A phenylalanine at the very end of the chain marks one edge of the binding site on this target, a bacterial DUF192 domain-containing protein. The binder is a nanobody, numbered sequentially rather than by an antibody scheme. The structures and outcomes described here are all computational predictions, likely but not verified by measurement.

Target sequence: MIIENKTKGTTLTNKCRVANTFFSRLKGLLGSSSLESGHGLLLVNDKSVHTFFMQFAIDIIYIDSELNVIKLYPNMVPSRMSRYVSKTAYILEVPVGTIGHTQTMVGDQLIFIDENF

Starting nanobody: EVQLVESGGGLVQPGGSLRLSCAASGFTSSNTFMAWFRQAPGKEREGVSGIVLDYGTTYYADSVKGRFTISSDNAKNTVYLQMNSLRPEDTAVYYCARSRVLGLGPLNPLFIDYWGKGTLVTVSS

Computed backbone of the complex, before any changes:
């Protein structure tokens, strides 16, 4: 799946996986030493993120149901808990530096594109 | 508040036709994928058809291609499913669904963020 920042005309990830089950999240991040460039993990129906089981830092992007960026955590280190946000519909996890390189800011609108579109 | 209200279900004989409607409210049509899913008794919910509202791009499950047609009236925030040449295996509860992921092939329920309550379609002699 591809996630673009429509407001800035940048690409956040072109190899995004989607997770909505405990096992999908566990498999995606457990034991990994890093996220590869251009990769991402989209959490559906989550309102907060725990980095307790992670072994590396990531960038975290909170997204509402209208695809607006509502909160950012650049360089979220292991053993931290992000804030809950009741309006959150998706949480995007991408490599550290992605928020900065894509110029992503709160209020930006994203677009989600299936690779078969 | 997002609401999806299905209508048009009922009892029909094999070979007959029905038209389902989904009245949508609480969101705009931009960046929106609308879909029909169905669930037969004892089976998992499966994707039937979908439409990208802004572009008009349509998607169909192989089992309904050539028989079902999805369409939209964006001015009325309404999505339609015209079901022709109905078969007993089309018997199910039909659900309207919304996604923000454009081009949901193969109509994956994982990407659905809002569901309607469903409307029953029964195809029987």

That phenylalanine is the target's Phe117, which meets the binder's CDR2 at Val52 and Tyr55. CDR3 supplies the remaining contacts, running along the target's strand at Ile111 and Phe112 and reaching its Val18, Ser65, Glu66 and Tyr90. Each mutant is compared with the current lead, initially the starting nanobody.

What happens with tyrosine in place of Val52, histidine in place of Leu102 and alanine in place of Leu110? The combination is expected to reduce affinity. Originally, Val52 rests on the target's Phe117, Leu102 on its Ile111 and Phe117, and Leu110 on its Val18 and Asn20. The mutant cannot be placed reliably on the target. Changing the size or polarity of these nonpolar side chains may spoil their fit, but no single edit can be blamed.

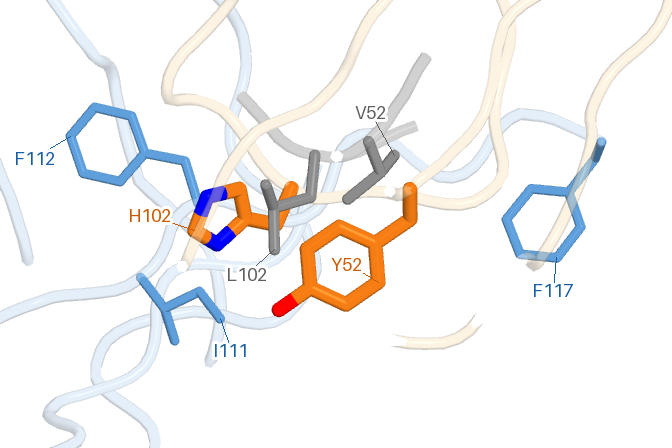
Histidine in place of Leu102 and tyrosine in place of Val52 near the target's Ile111, Phe112 and Phe117, with old side chains gray, new ones orange and target residues blue. The close-ups each come from a single predicted structure, whose polar contacts are dashed; the text follows the consensus of the predictions, so the two can differ.

How does the binder fare with serine in place of Thr57, isoleucine in place of Leu110 and histidine in place of Asp113? This mutant is predicted to be advantageous and becomes the current lead. His113 keeps the aspartate's hydrogen bond to the target's Tyr90 and also packs against that ring and Ser65. Ile110 trades the target's Val18 for Val44 while staying on Asn20, and Ser57 gives up a faint contact with Phe117. Elsewhere, the binder's Phe111 reaches Tyr90 and its Tyr114 bonds to Ser65 and Glu66, though its Tyr55 leaves Phe117. Fuller packing around Tyr90 may help, but the edits are not separated here.

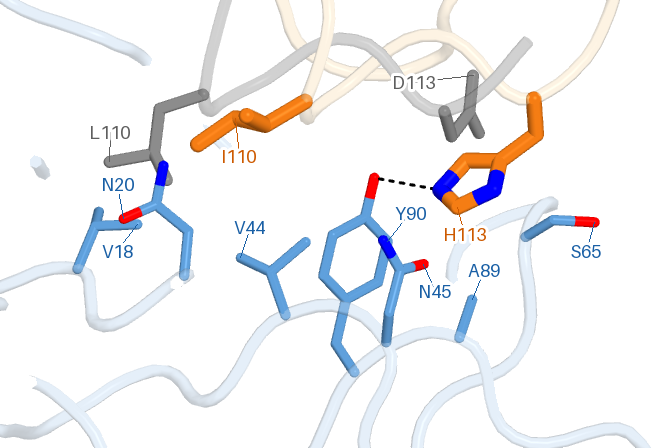
Isoleucine in place of Leu110 and histidine in place of Asp113, with the target's Val18, Asn20, Val44, Ser65 and Tyr90.

What about lysine in place of Gly105, in CDR3? The edit is predicted to be tolerated, with no real change, so the current lead stays. Both residues only graze the target's Asp114 and Asn116, suggesting that the lysine has room but finds no firm partner.

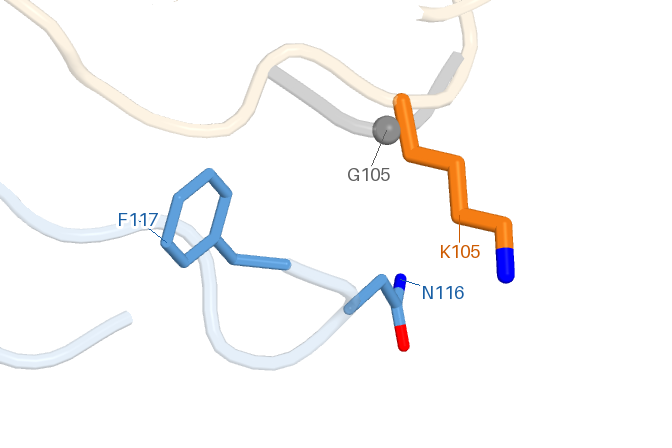
Lysine in place of Gly105, beside the target's Asn116 and Phe117.

What follows from proline in place of Ser30, lysine in place of Tyr59 and tyrosine in place of Ile110? Together they are computed to be strongly unfavorable, and no dependable binding arrangement emerges. In the current lead, Ser30 of CDR1 just brushes the target's Lys6, Tyr59 of CDR2 has no lasting contact, and Ile110 sits against Asn20 and Val44. Tyrosine may be too bulky there, although either of the other edits could disturb the binder itself.

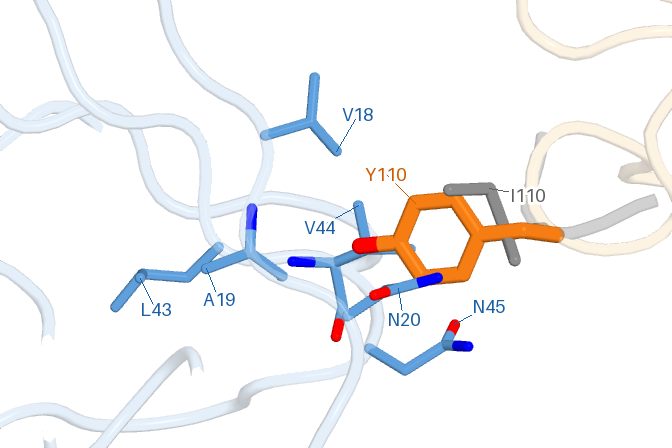
Tyrosine in place of Ile110, overlaid on the earlier design's pose, near the target's Val18, Asn20 and Val44.

What does asparagine in place of Arg100 do? Here it is predicted to be severely damaging. This CDR3 arginine forms a salt bridge with the target's Glu66, hydrogen-bonds to that residue's backbone and lies against Leu67. The mutant's position on the target is uncertain, perhaps because a short, neutral amide cannot replace those contacts in this version of the loop.

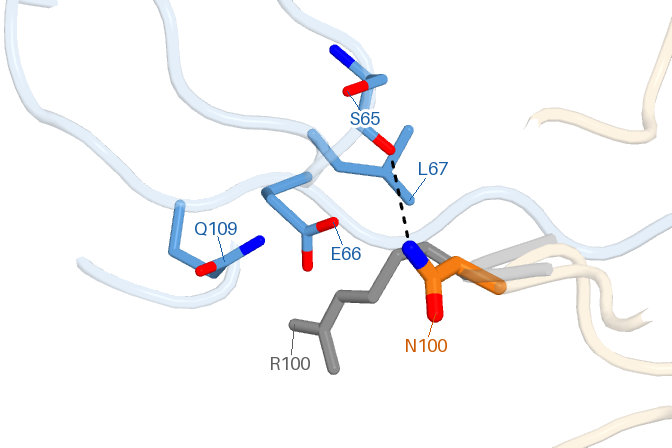
Asparagine in place of Arg100, near the target's Ser65, Glu66 and Leu67.

And valine in place of Leu102? Affinity is expected to fall sharply. The backbone of Leu102 hydrogen-bonds to the backbone of the target's Phe112 and Asp114, much as neighboring strands pair, whereas the valine mutant has no well-defined placement. Valine could make the same bonds, so its shorter reach or its branching close to the backbone is the likelier problem.

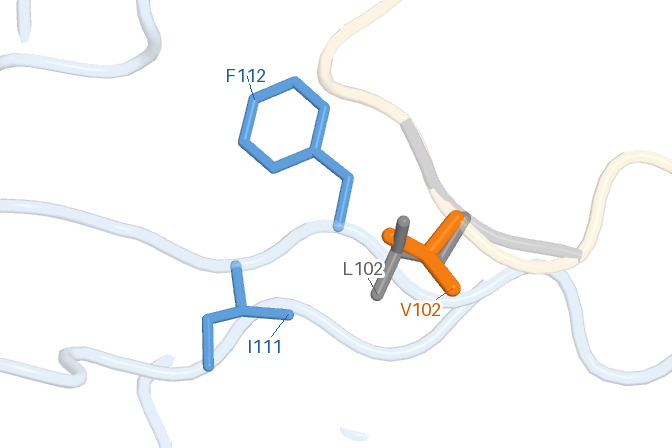
Valine in place of Leu102, beside the target's Ile111 and Phe112.

What is the effect of aspartate in place of His113, restoring the starting residue? The reversal is computed to be highly unfavorable. Histidine offers both a hydrogen bond to the target's Tyr90 and packing on Tyr90 and Ser65; without it, the complex cannot be modelled with confidence. Aspartate makes that hydrogen bond in the starting nanobody, so the ring's packing, or the absence of negative charge, probably matters. This isolates His113 as a valuable part of the current lead.

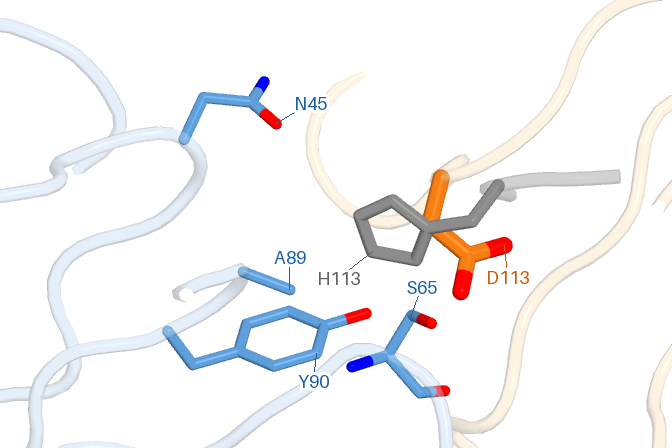
Aspartate in place of His113, with the target's Asn45, Ser65, Ala89 and Tyr90.

How does lysine in place of the binder's Tyr114 compare? It is expected to enhance affinity, and this mutant takes over as the current lead. The tyrosine, at the end of CDR3, hydrogen-bonds to the target's Ser65 and Glu66, yet the lysine holds no persistent contact. The contacts therefore do not explain the gain, though a positive charge near Glu66 might help at a distance.

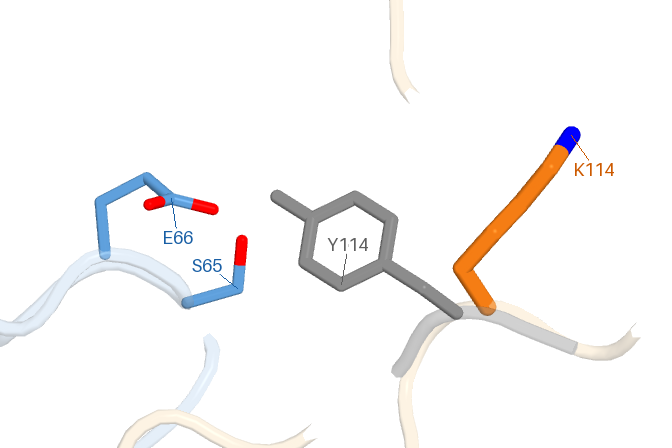
Lysine in place of Tyr114, near the target's Ser65 and Glu66.

What comes of combining glutamine in place of Phe33, asparagine in place of Arg100 and lysine in place of Gly105? The set is predicted to be damaging. Position 33, in CDR1, has no steady contact with the target either way. Asn100 gives up the salt bridge to the target's Glu66, bonds to the Ser65 backbone and stays on Leu67. In the current lead, Gly105 pairs with the backbone of the target's Asp114 and Asn116, which Lys105 scarcely reaches. The binder's Leu104 and Leu107 also lose contacts with this tail, while its Thr28 and Asn31 gain some elsewhere. A loosened grip on the tail may be the cost, but the edits' shares are unknown.

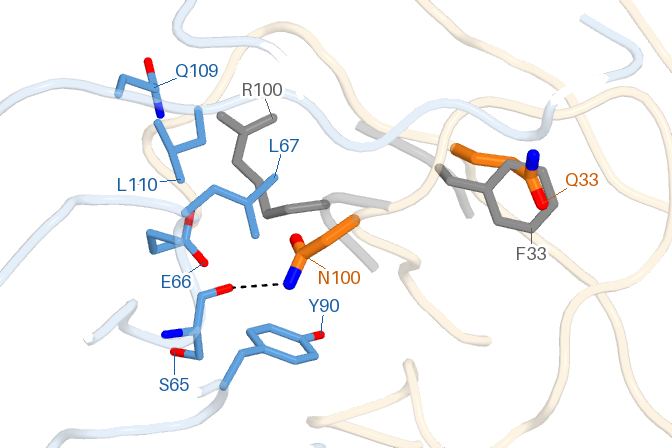
Asparagine in place of Arg100 and glutamine in place of Phe33, with the target's Ser65, Glu66, Leu67 and Tyr90.

What about asparagine in place of Arg100 alone, now that Lys114 is present? A large drop in affinity is expected. The arginine again holds the target's Glu66 and Leu67, and the mutant yields no trustworthy complex. Lys114 apparently does not make up for its loss.

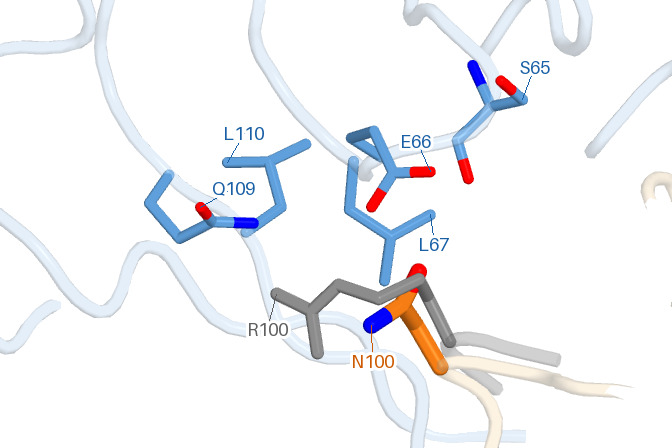
Asparagine in place of Arg100, beside the target's Ser65, Glu66, Leu67 and Gln109.

What does glycine in place of Pro106 bring? The edit is computed to be favorable and is carried forward in the current lead. Proline lightly touches the target's Asp114, and glycine makes no stable contact. Elsewhere, the binder's Tyr59 gains a hydrogen bond to the target's Glu115 and its Val101 packs against Met1, while its Leu104 and Arg100 lose some packing. Removing proline's rigid ring plausibly lets CDR3 settle differently.

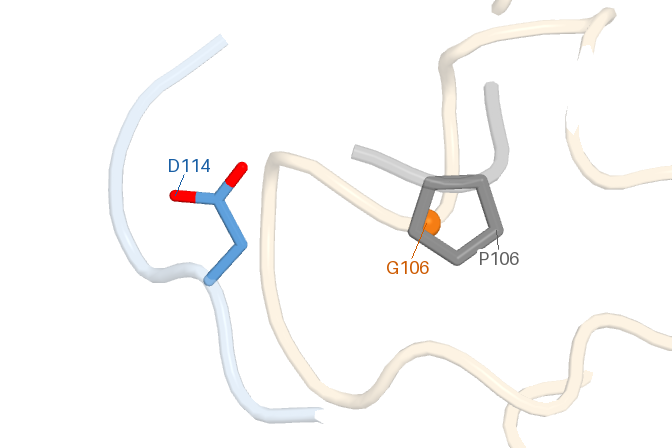
Glycine in place of Pro106, near the target's Asp114.

How does isoleucine in place of Leu104 fare? It is predicted to be tolerated, with essentially no gain, and is not kept. Both CDR3 residues bond to the backbone of the target's Asp114 and lean on Phe117. Isoleucine adds contact with Glu115 and Asn116, but the binder's Ile110 slips off the target's Asn20, so the changes may cancel.

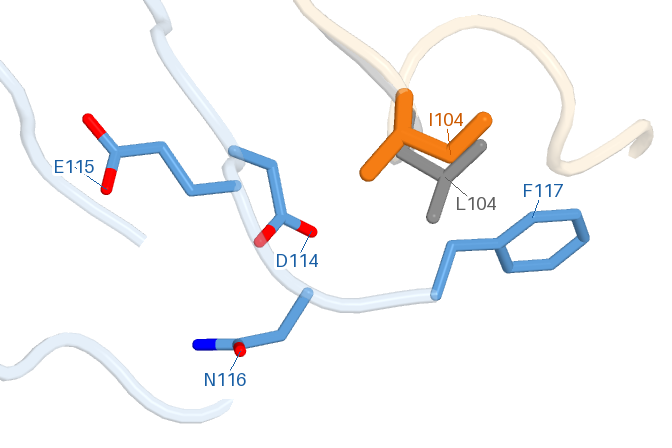
Isoleucine in place of Leu104, along the target's Asp114, Glu115, Asn116 and Phe117.

What does asparagine in place of Arg100 do with Gly106 present? This time it is expected to enhance affinity, and the mutant becomes the current lead. The salt bridge to the target's Glu66 goes, but Asn100 stays on Leu67 and hydrogen-bonds to both the Ser65 backbone and Tyr90. The binder's Val52 and Tyr55 return to Phe117, while its Tyr59 and Leu104 lose their bonds to the target's tail. Only Gly106 distinguishes this mutant from the previous one with this edit, suggesting that a more flexible loop lets the short amide reach its partners.

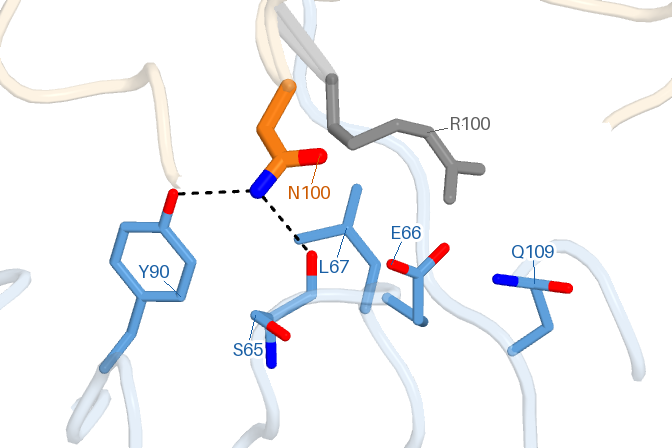
Asparagine in place of Arg100, with the target's Ser65, Glu66, Leu67 and Tyr90.

And glycine in place of Asn100? That is computed to be unfavorable. The hydrogen bonds to the target's Ser65 and Tyr90 disappear, leaving only glancing contact with Leu67 and Phe112. The amide thus seems to contribute in its own right, beyond being smaller than arginine.

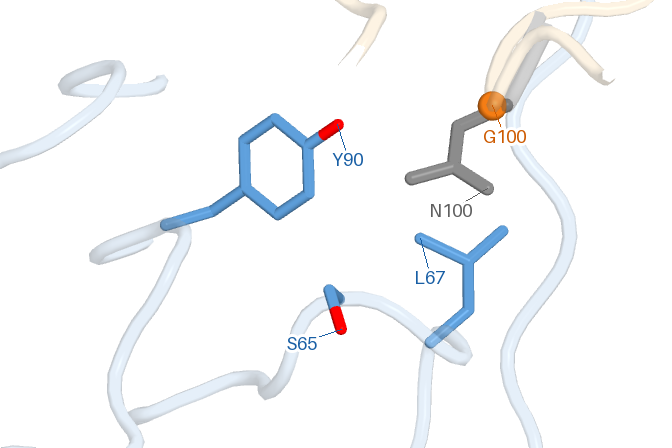
Glycine in place of Asn100, near the target's Ser65, Leu67 and Tyr90.

What happens with phenylalanine in place of Gly103? It is predicted to be very damaging. The CDR3 glycine only skims the target's Asp114 and Phe117, whereas the ring presses on Asp114. The binder's Leu104 gains contacts nearby, but its Val52 and Tyr55 lose Phe117 and its Asn31 loses the target's Ile111. The added bulk probably shifts the loop and displaces CDR1 and CDR2.

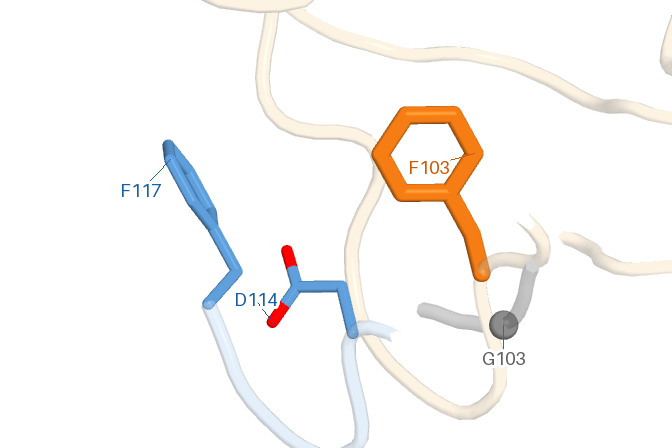
Phenylalanine in place of Gly103, beside the target's Asp114 and Phe117.

The best design overall carries Ser57, Asn100, Gly106, Ile110, His113 and Lys114. It is expected to bind far better than the starting nanobody, and its interface is modelled with confidence.

Final nanobody: EVQLVESGGGLVQPGGSLRLSCAASGFTSSNTFMAWFRQAPGKEREGVSGIVLDYGSTYYADSVKGRFTISSDNAKNTVYLQMNSLRPEDTAVYYCARSNVLGLGGLNPIFIHKWGKGTLVTVSS

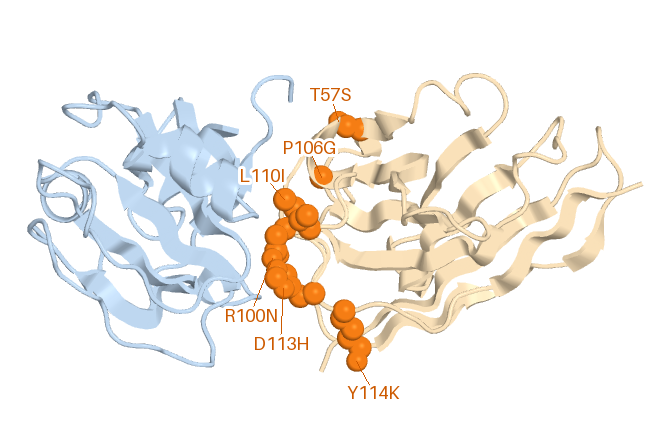
The whole final complex, with the target pale blue, the binder pale orange and side chains that differ from the start as orange spheres.

For this target, the predictions favor leucine at binder position 102, pairing with the backbone of the target's Phe112 and Asp114 and packing on its Ile111 and Phe117. Around the target's Ser65 and Tyr90, they favor side chains that both pack and hydrogen-bond: histidine at 113 and asparagine at 100, the latter only alongside glycine at 106. With proline at 106, arginine is preferred at 100. Lysine is favored over tyrosine at 114, despite lacking a direct partner.

Although not tested singly, the binder's Val52, Tyr55, Val101, Ile110 and Phe111 supply nonpolar packing, and its Arg98 keeps a salt bridge with the target's Glu66. The predictions argue against valine at 102, aspartate at 113, glycine at 100 and a bulky ring in place of Gly103.